# Editing a minibinder against a Salinicoccus GrpB family protein

The binder covers one face of a helix on the target, a GrpB family protein from Salinicoccus, along with the neighboring loops and strands. Glutamates and hydrophobic side chains share this surface. All structures and outcomes here are computed predictions, not measurements.

Target sequence: MNTTTIYEKASECYIQASLEILNHFKTSVKEIHHVGSTSIPKMDLPGAVDVLLLMKYEENINMLANGIIQEGYDKVSGLPTDYIEEVVLRDTLEDFEVNFILMHHESERKDEILYCRDCLNENDRFIEQFRKIKEAYLDQKLDQKRYELKKAELYSTIMEQQGDMGIV

Starting binder, 77 residues: MARRLSPEERRELEREERRRRIFRTVVRSAEKRGIDVSPELKEEIEELLASKSEDLTTSSDDMLEFLLEAEDILQRR

Predicted structure:
């Protein structure tokens, strides 16, 4: 008998992680999304559960994040970004590393992340590119910093295709 | 005699499966926290799920509303 796929397990972890973090943040959250490779059914590769939290008020983000560190969440250095410094909280849940990525709901970076996730769900060529990057990271050919930069590069490529399709 | 599901029927089956997975996860999470999830609370959670858009995994507004409202239901009695 086959067991649940990695995607299905990650989706369950996402829901559970979301319930836990919303208990702390309550109505301070405007949107919540499962992002990253485990949010894409066709990827079905081991990876973290990335939870994107779009917050109502930018000025409260650090206070809210710092307020729950005593509850067992680790604050992690943000990704390199041109906009607002991202706050990443890390936990372990159901054998998954869970990353809560906090940013203001008007951040332009959220648009890149969400559009790219949706495009990946519709385009096998982009899935294969993401898969190659992920496999290199899993095979230790990329460290975490280079892995994140390669992901950001892929997201930029996807965003550029949207503009190019508009010209053609 | 044997009949393949249409693309629309297959999508509906997948949506129903996702709803059931969400329901199970919410109930299990509550039980891990020591909340006794009665049949009445389960019915309320199911009705809440049914009231949201067809696919919670693609609607952040519906997912957030569901999770917040589900927590409100579970915290009452």
């Amino acid at each position: 008998m086959n067991t649940t796929t990695i995607y299905e397990k990650a989706s369950e972890c996402y829901i559970q992680a979301s319930l836990e973090i919303l208990n702390h943040f309550k109505t301070s959250v405007k949107e919540i999304h499962h992002v990253g490779s485990t949010s894409i059914p066709k990827m079905d590769l081991p990876g973290a559960v990335d939870v994107l939290l779009l917050m109502k008020y930018e000025e409260n983000i650090n206070m809210l994040a710092n307020g729950i560190i005593q509850e067992g969440y680790d604050k992690v250095s943000g990704l390199p970004t041109d906009y607002i410094e991202e706050v990443v909280l890390r936990d372990t849940l159901e054998d998954f590393e869970v990353n809560f990525i906090l940013m203001h709901h008007e951040s332009e970076r959220k648009d890149e992340i969400l559009y790219c996730r949706d495009c990946l769900n519709e385009n096998d060529r982009f899935i294969e590119q993401f898969r190659k990057i992920k496999e290199a990271y899993l095979d230790q050919k990329l460290d975490q910093k280079r892995y994140e930069l390669k992901k950001a590069e892929l997201y930029s490529t996807i965003m550029e295709q949207q503009g190019d399709m508009g010209i053609v | 005699m044997a009949r393949r599901l249409s693309p629309e029927e297959r999508r509906e089956l997948e949506r129903e499966e996702r709803r059931r997975r969400i329901f199970r996860t919410v109930v299990r999470s509550a039980e891990k926290r020591g909340i006794d999830v009665s049949p009445e609370l389960k019915e309320e959670i199911e009705e809440l799920l049914a009231s949201k858009s067809e696919d919670l995994t693609t609607s952040s507004d519906d997912m957030l509303e569901f999770l917040l409202e589900a927590e409100d239901i579970l915290q009452r009695r």

Each variant is built on and compared with the template, the best design so far. Edits always refer to the binder.

## R21I+L64E+L67R+E71D

Problem: Is R21I+L64E+L67R+E71D worth making?

Solution: Probably not; binding is predicted to fall sharply. In the template, binder R21 forms a salt bridge with target E8, while binder L64 and L67 rest against target L22 and its hydrophobic neighbors. The variant has no reliable pose. Charging those leucine positions is a plausible cause, but the edits cannot be judged separately.

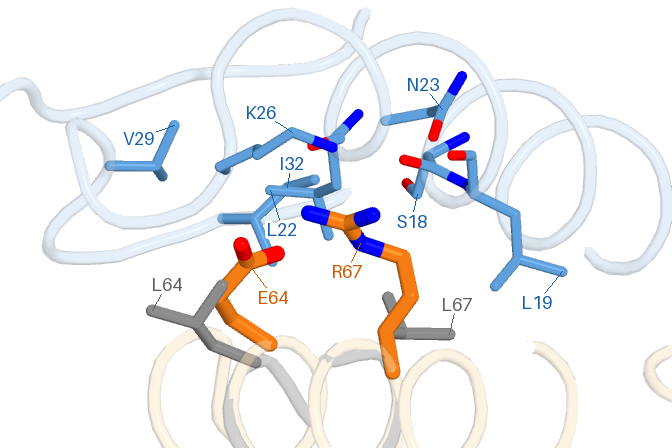
L64E and L67R laid onto the earlier pose near target L19, L22 and I32, with old side chains gray, new ones orange and target residues blue. Dashes in these pictures mark polar contacts in a single prediction; the text counts only contacts that most of the models share.

## E71R

Problem: Could E71R give the binder a tighter hold?

Solution: No, the predicted hold stays similar. On helix 3, the glutamate only grazes target L19 and N23, and arginine rests against N23. This peripheral position seems indifferent to charge reversal.

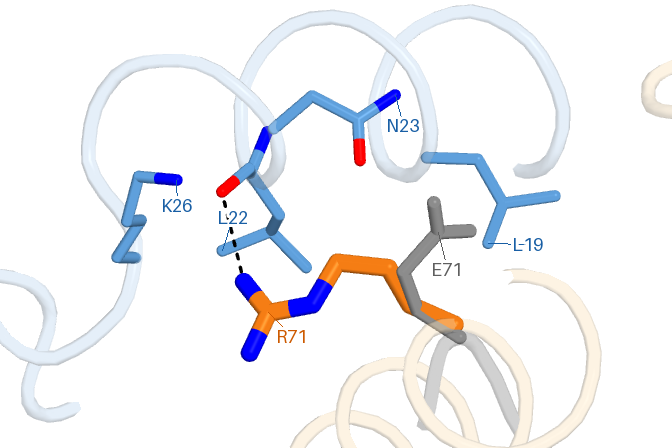
E71R with target L19, L22, N23 and K26.

## E17Y

Problem: E17Y would impair recognition of the target. True?

Solution: Not true; recognition is expected to stay steady. Binder E17, on helix 1, lies near the like-charged target E8. Tyrosine removes that pairing but hardly reaches E8, so any repulsion was probably minor.

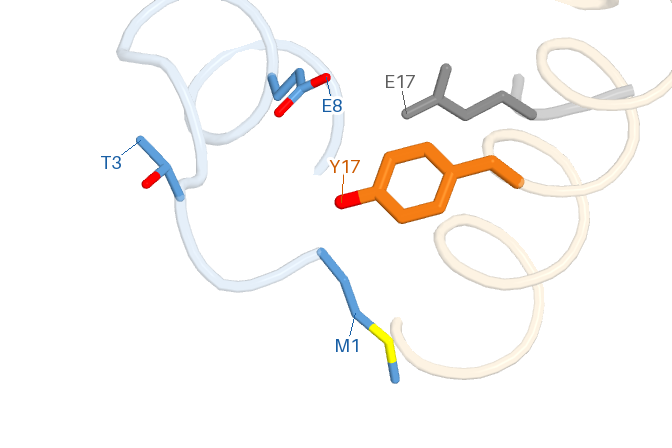
E17Y with target M1, T3 and E8.

## I22Y

Problem: Is I22Y predicted to improve on the template?

Solution: No, the two are roughly equal. Either side chain leans from helix 1 onto target I15, so there appears to be room for a ring. Binder R21 loses its salt bridge to target E8 with no evident net cost.

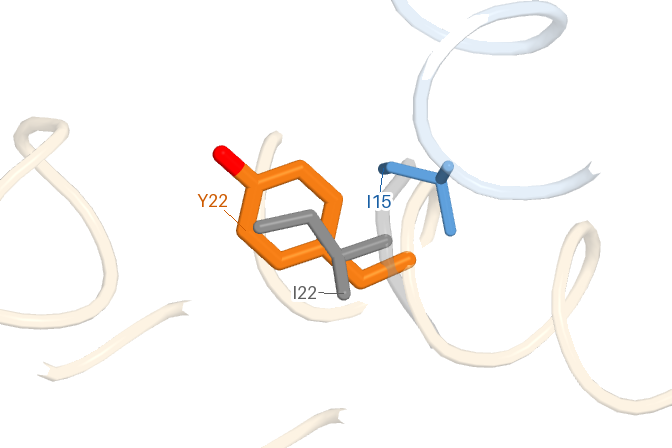
I22Y with target I15.

## L67E

Problem: Should L67E be considered a downgrade?

Solution: Yes, a large predicted downgrade. The leucine on helix 3 covers target L19 and L22; with glutamate, no dependable pose emerges. A carboxylate here would likely have to shed water with no charged partner to compensate.

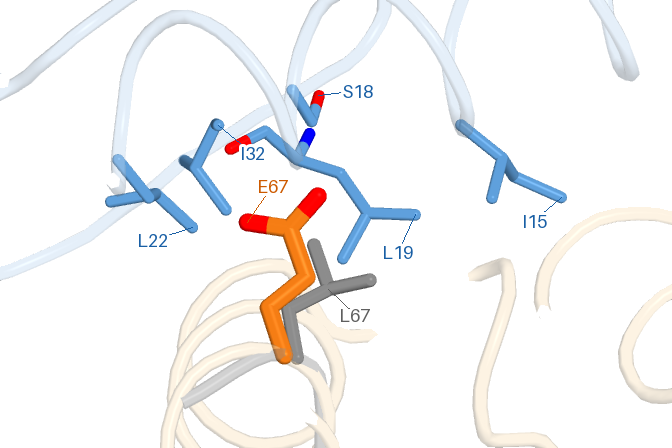
L67E laid onto the earlier pose, with target I15, L19, L22 and I32.

## L68A

Problem: Is binding worse or better with L68A?

Solution: Worse, by prediction. Binder L68, also on helix 3, lies against target L22 and K26, and the alanine variant's placement is uncertain. A lone methyl group probably covers too little of this patch.

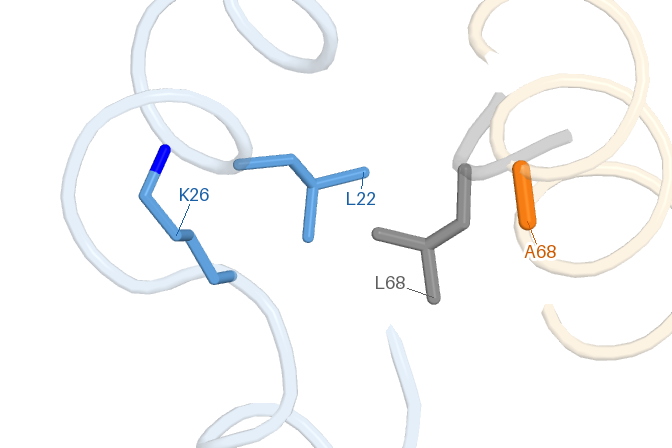
L68A with target L22 and K26.

## R21Y

Problem: Is R21Y worth a try?

Solution: Probably not; weaker binding is predicted. The arginine on helix 1 lies along target E8 and E12, pairing with E8, whereas tyrosine yields no trustworthy pose. A rigid ring may suit this acidic patch less than a flexible polar chain. The starting design remains the template.

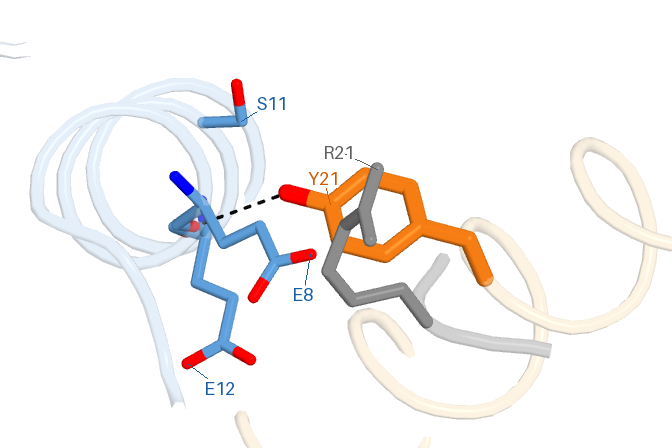
R21Y with target E8, S11 and E12.

## E16A

Problem: Could E16A tighten the binder's hold?

Solution: Yes, a tighter hold is predicted, and this becomes the template. Neither residue at this helix 1 position keeps contact with the target. Elsewhere, binder T58 meets target Y14, while binder S60 and L64 lose some contact with the target's V29–I32 stretch. These shifts do not clearly explain the gain; alanine may help by favoring the helix.

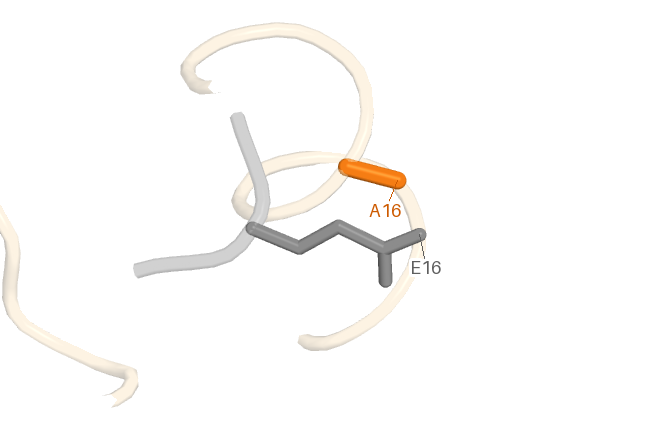
E16A, with no target residue close enough to draw.

## T25A

Problem: T25A would impair recognition. True?

Solution: Not true; predicted recognition improves greatly, and the edit is carried forward. Alanine touches the same target residues as threonine: E12, I15 and Q16. Binder R24 gains a salt bridge to target E12, and binder K32 trades its bridge to target E94 for contact with L93. A small, helix-favoring residue may let helix 1 seat more snugly.

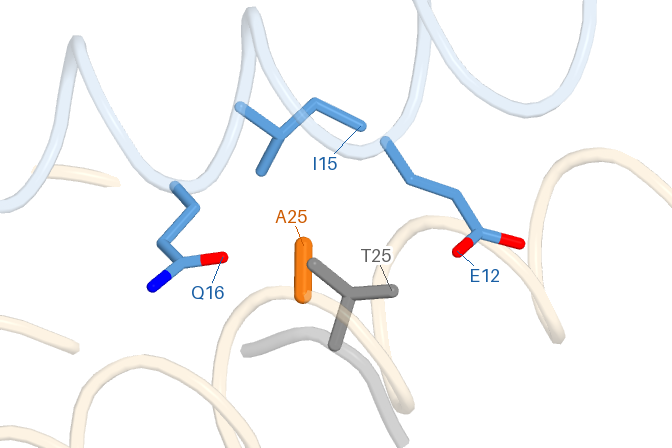
T25A with target E12, I15 and Q16.

## R21Q

Problem: Is R21Q predicted to be an improvement?

Solution: No, it comes out about level, and arginine stays. In this template, binder R21 touches target E8 and E12 without a salt bridge. Glutamine instead hydrogen-bonds to the E8 backbone, suggesting that a flexible polar chain suffices without a charge.

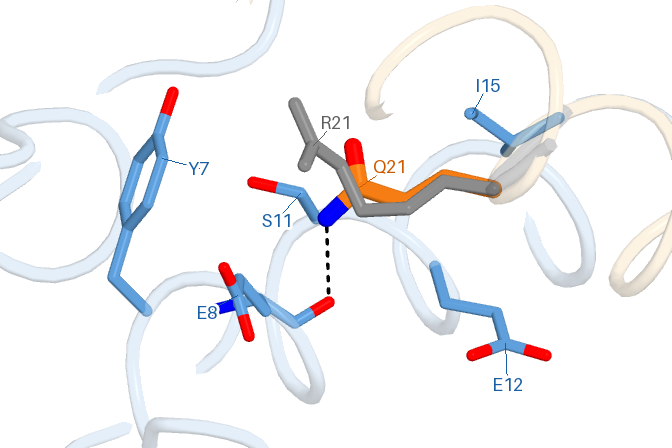
R21Q with target E8, S11, E12 and I15.

## L64F

Problem: Does L64F count as a downgrade?

Solution: No, it is a predicted upgrade and joins the template. Leucine touches target L22, V29, K30 and I32; phenylalanine gives up L22 and spans V29 through I32, adding E31. The broad ring probably fits well along this strand. Binder R33 also gains a hydrogen bond to the backbone of target L19.

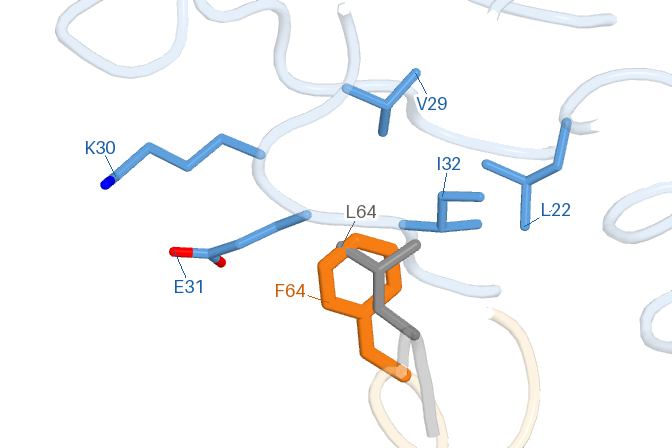
L64F with target L22, V29, K30, E31 and I32.

## L68V

Problem: Is binding worse or better with L68V?

Solution: Neither; it is computed to be about unchanged, so leucine stays. Valine only brushes target L22, where leucine makes fuller contact, while binder T58 gains a hydrogen bond to target H34. Valine may retain enough bulk where alanine did not, although the templates differ.

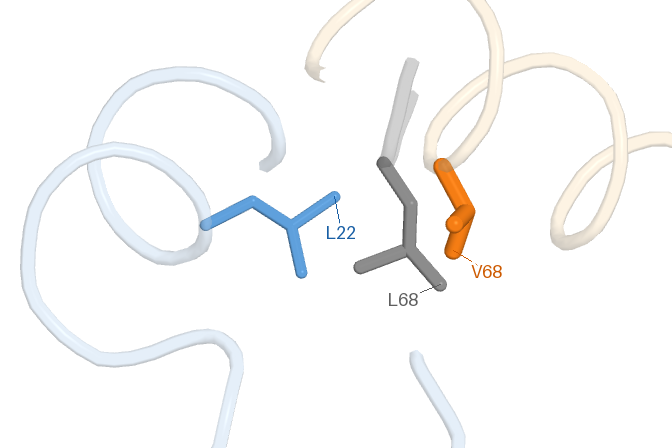
L68V with target L22.

## R28K+T57H+M63F+E71N

Problem: Is R28K+T57H+M63F+E71N worth adopting?

Solution: Probably, yes. A gain in binding is predicted, and all four edits enter the template. On helix 1, lysine keeps arginine's salt bridge to target E12 and adds another to E94. Binder F63 rests on target I15, as methionine did, and binder N71 keeps target L22 but loses N23. Loop position 57 makes no lasting contact either way. No single edit can be credited.

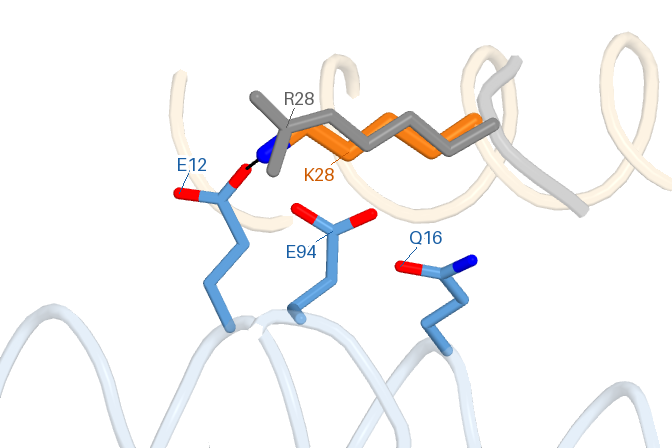
R28K with target E12, Q16 and E94.

## L67K

Problem: Could L67K give a tighter hold?

Solution: No, a much looser hold is predicted. Leucine lies across target S18, L19 and L22. Lysine keeps only L19 of these and hydrogen-bonds to target N23, while the binder shifts and its V26 loses target L19. Together with L67E, this suggests that the site rejects either charge.

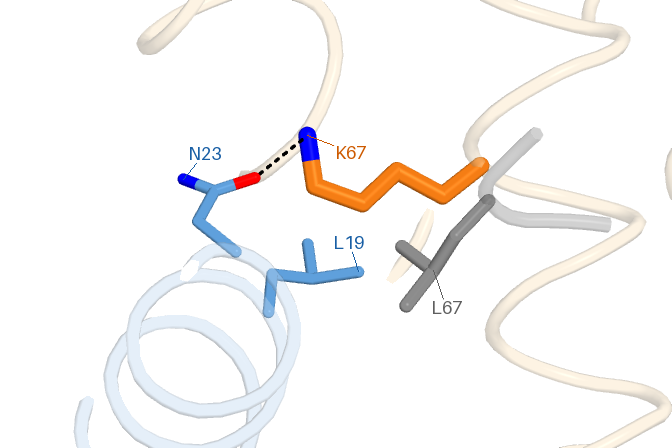
L67K with target L19 and N23, the old binder laid onto the new pose.

## K28E

Problem: K28E would impair recognition. True?

Solution: Not true; modelled recognition holds steady, and lysine stays. Glutamate replaces the salt bridges to target E12 and E94 with like-charge neighbors, but hydrogen-bonds to target Q16. Binder D72 also gains a bridge to target K26. Either the changes offset each other or the lysine's bridges contribute little.

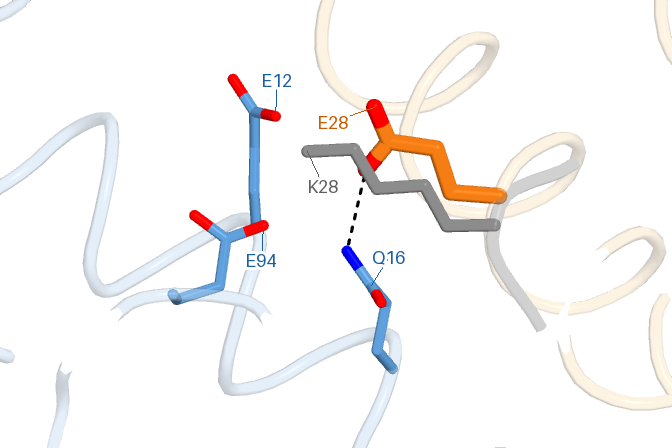
K28E with target E12, Q16 and E94.

## The final design

The best design carries E16A+T25A+R28K+T57H+M63F+L64F+E71N. It is predicted to bind far better than the start, with a confidently modelled interface.

Final sequence: MARRLSPEERRELERAERRRRIFRAVVKSAEKRGIDVSPELKEEIEELLASKSEDLHTSSDDFFEFLLEANDILQRR

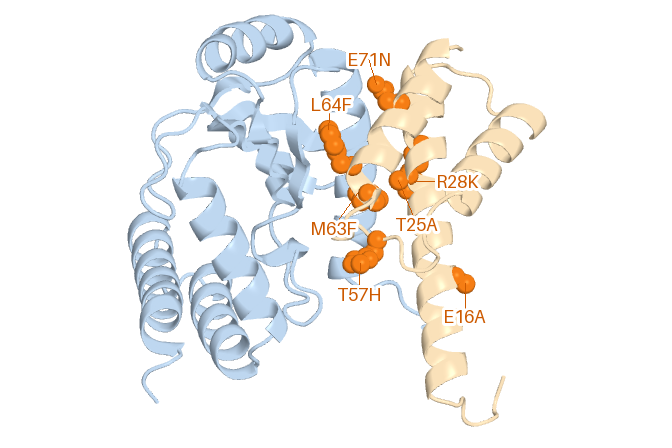
The final complex, with the target pale blue, the binder pale orange and side chains that differ from the start as orange spheres.

## What this target wants

The predictions favor hydrophobic coverage of target I15, L19, L22 and the strand around I32. On binder helix 3, that means leucine at 67, phenylalanine at 64, and leucine or valine at 68. On helix 1, they favor alanine at 25, facing the target helix, and at 16, which makes no steady contact. Binder position 22 accepts isoleucine or tyrosine against target I15.

The polar rim looks more forgiving: binder position 21 takes arginine or glutamine, and positions 28 and 71 tolerate either charge. The predictions argue against tyrosine at 21, alanine at 68 and, most strongly, any charge at 67.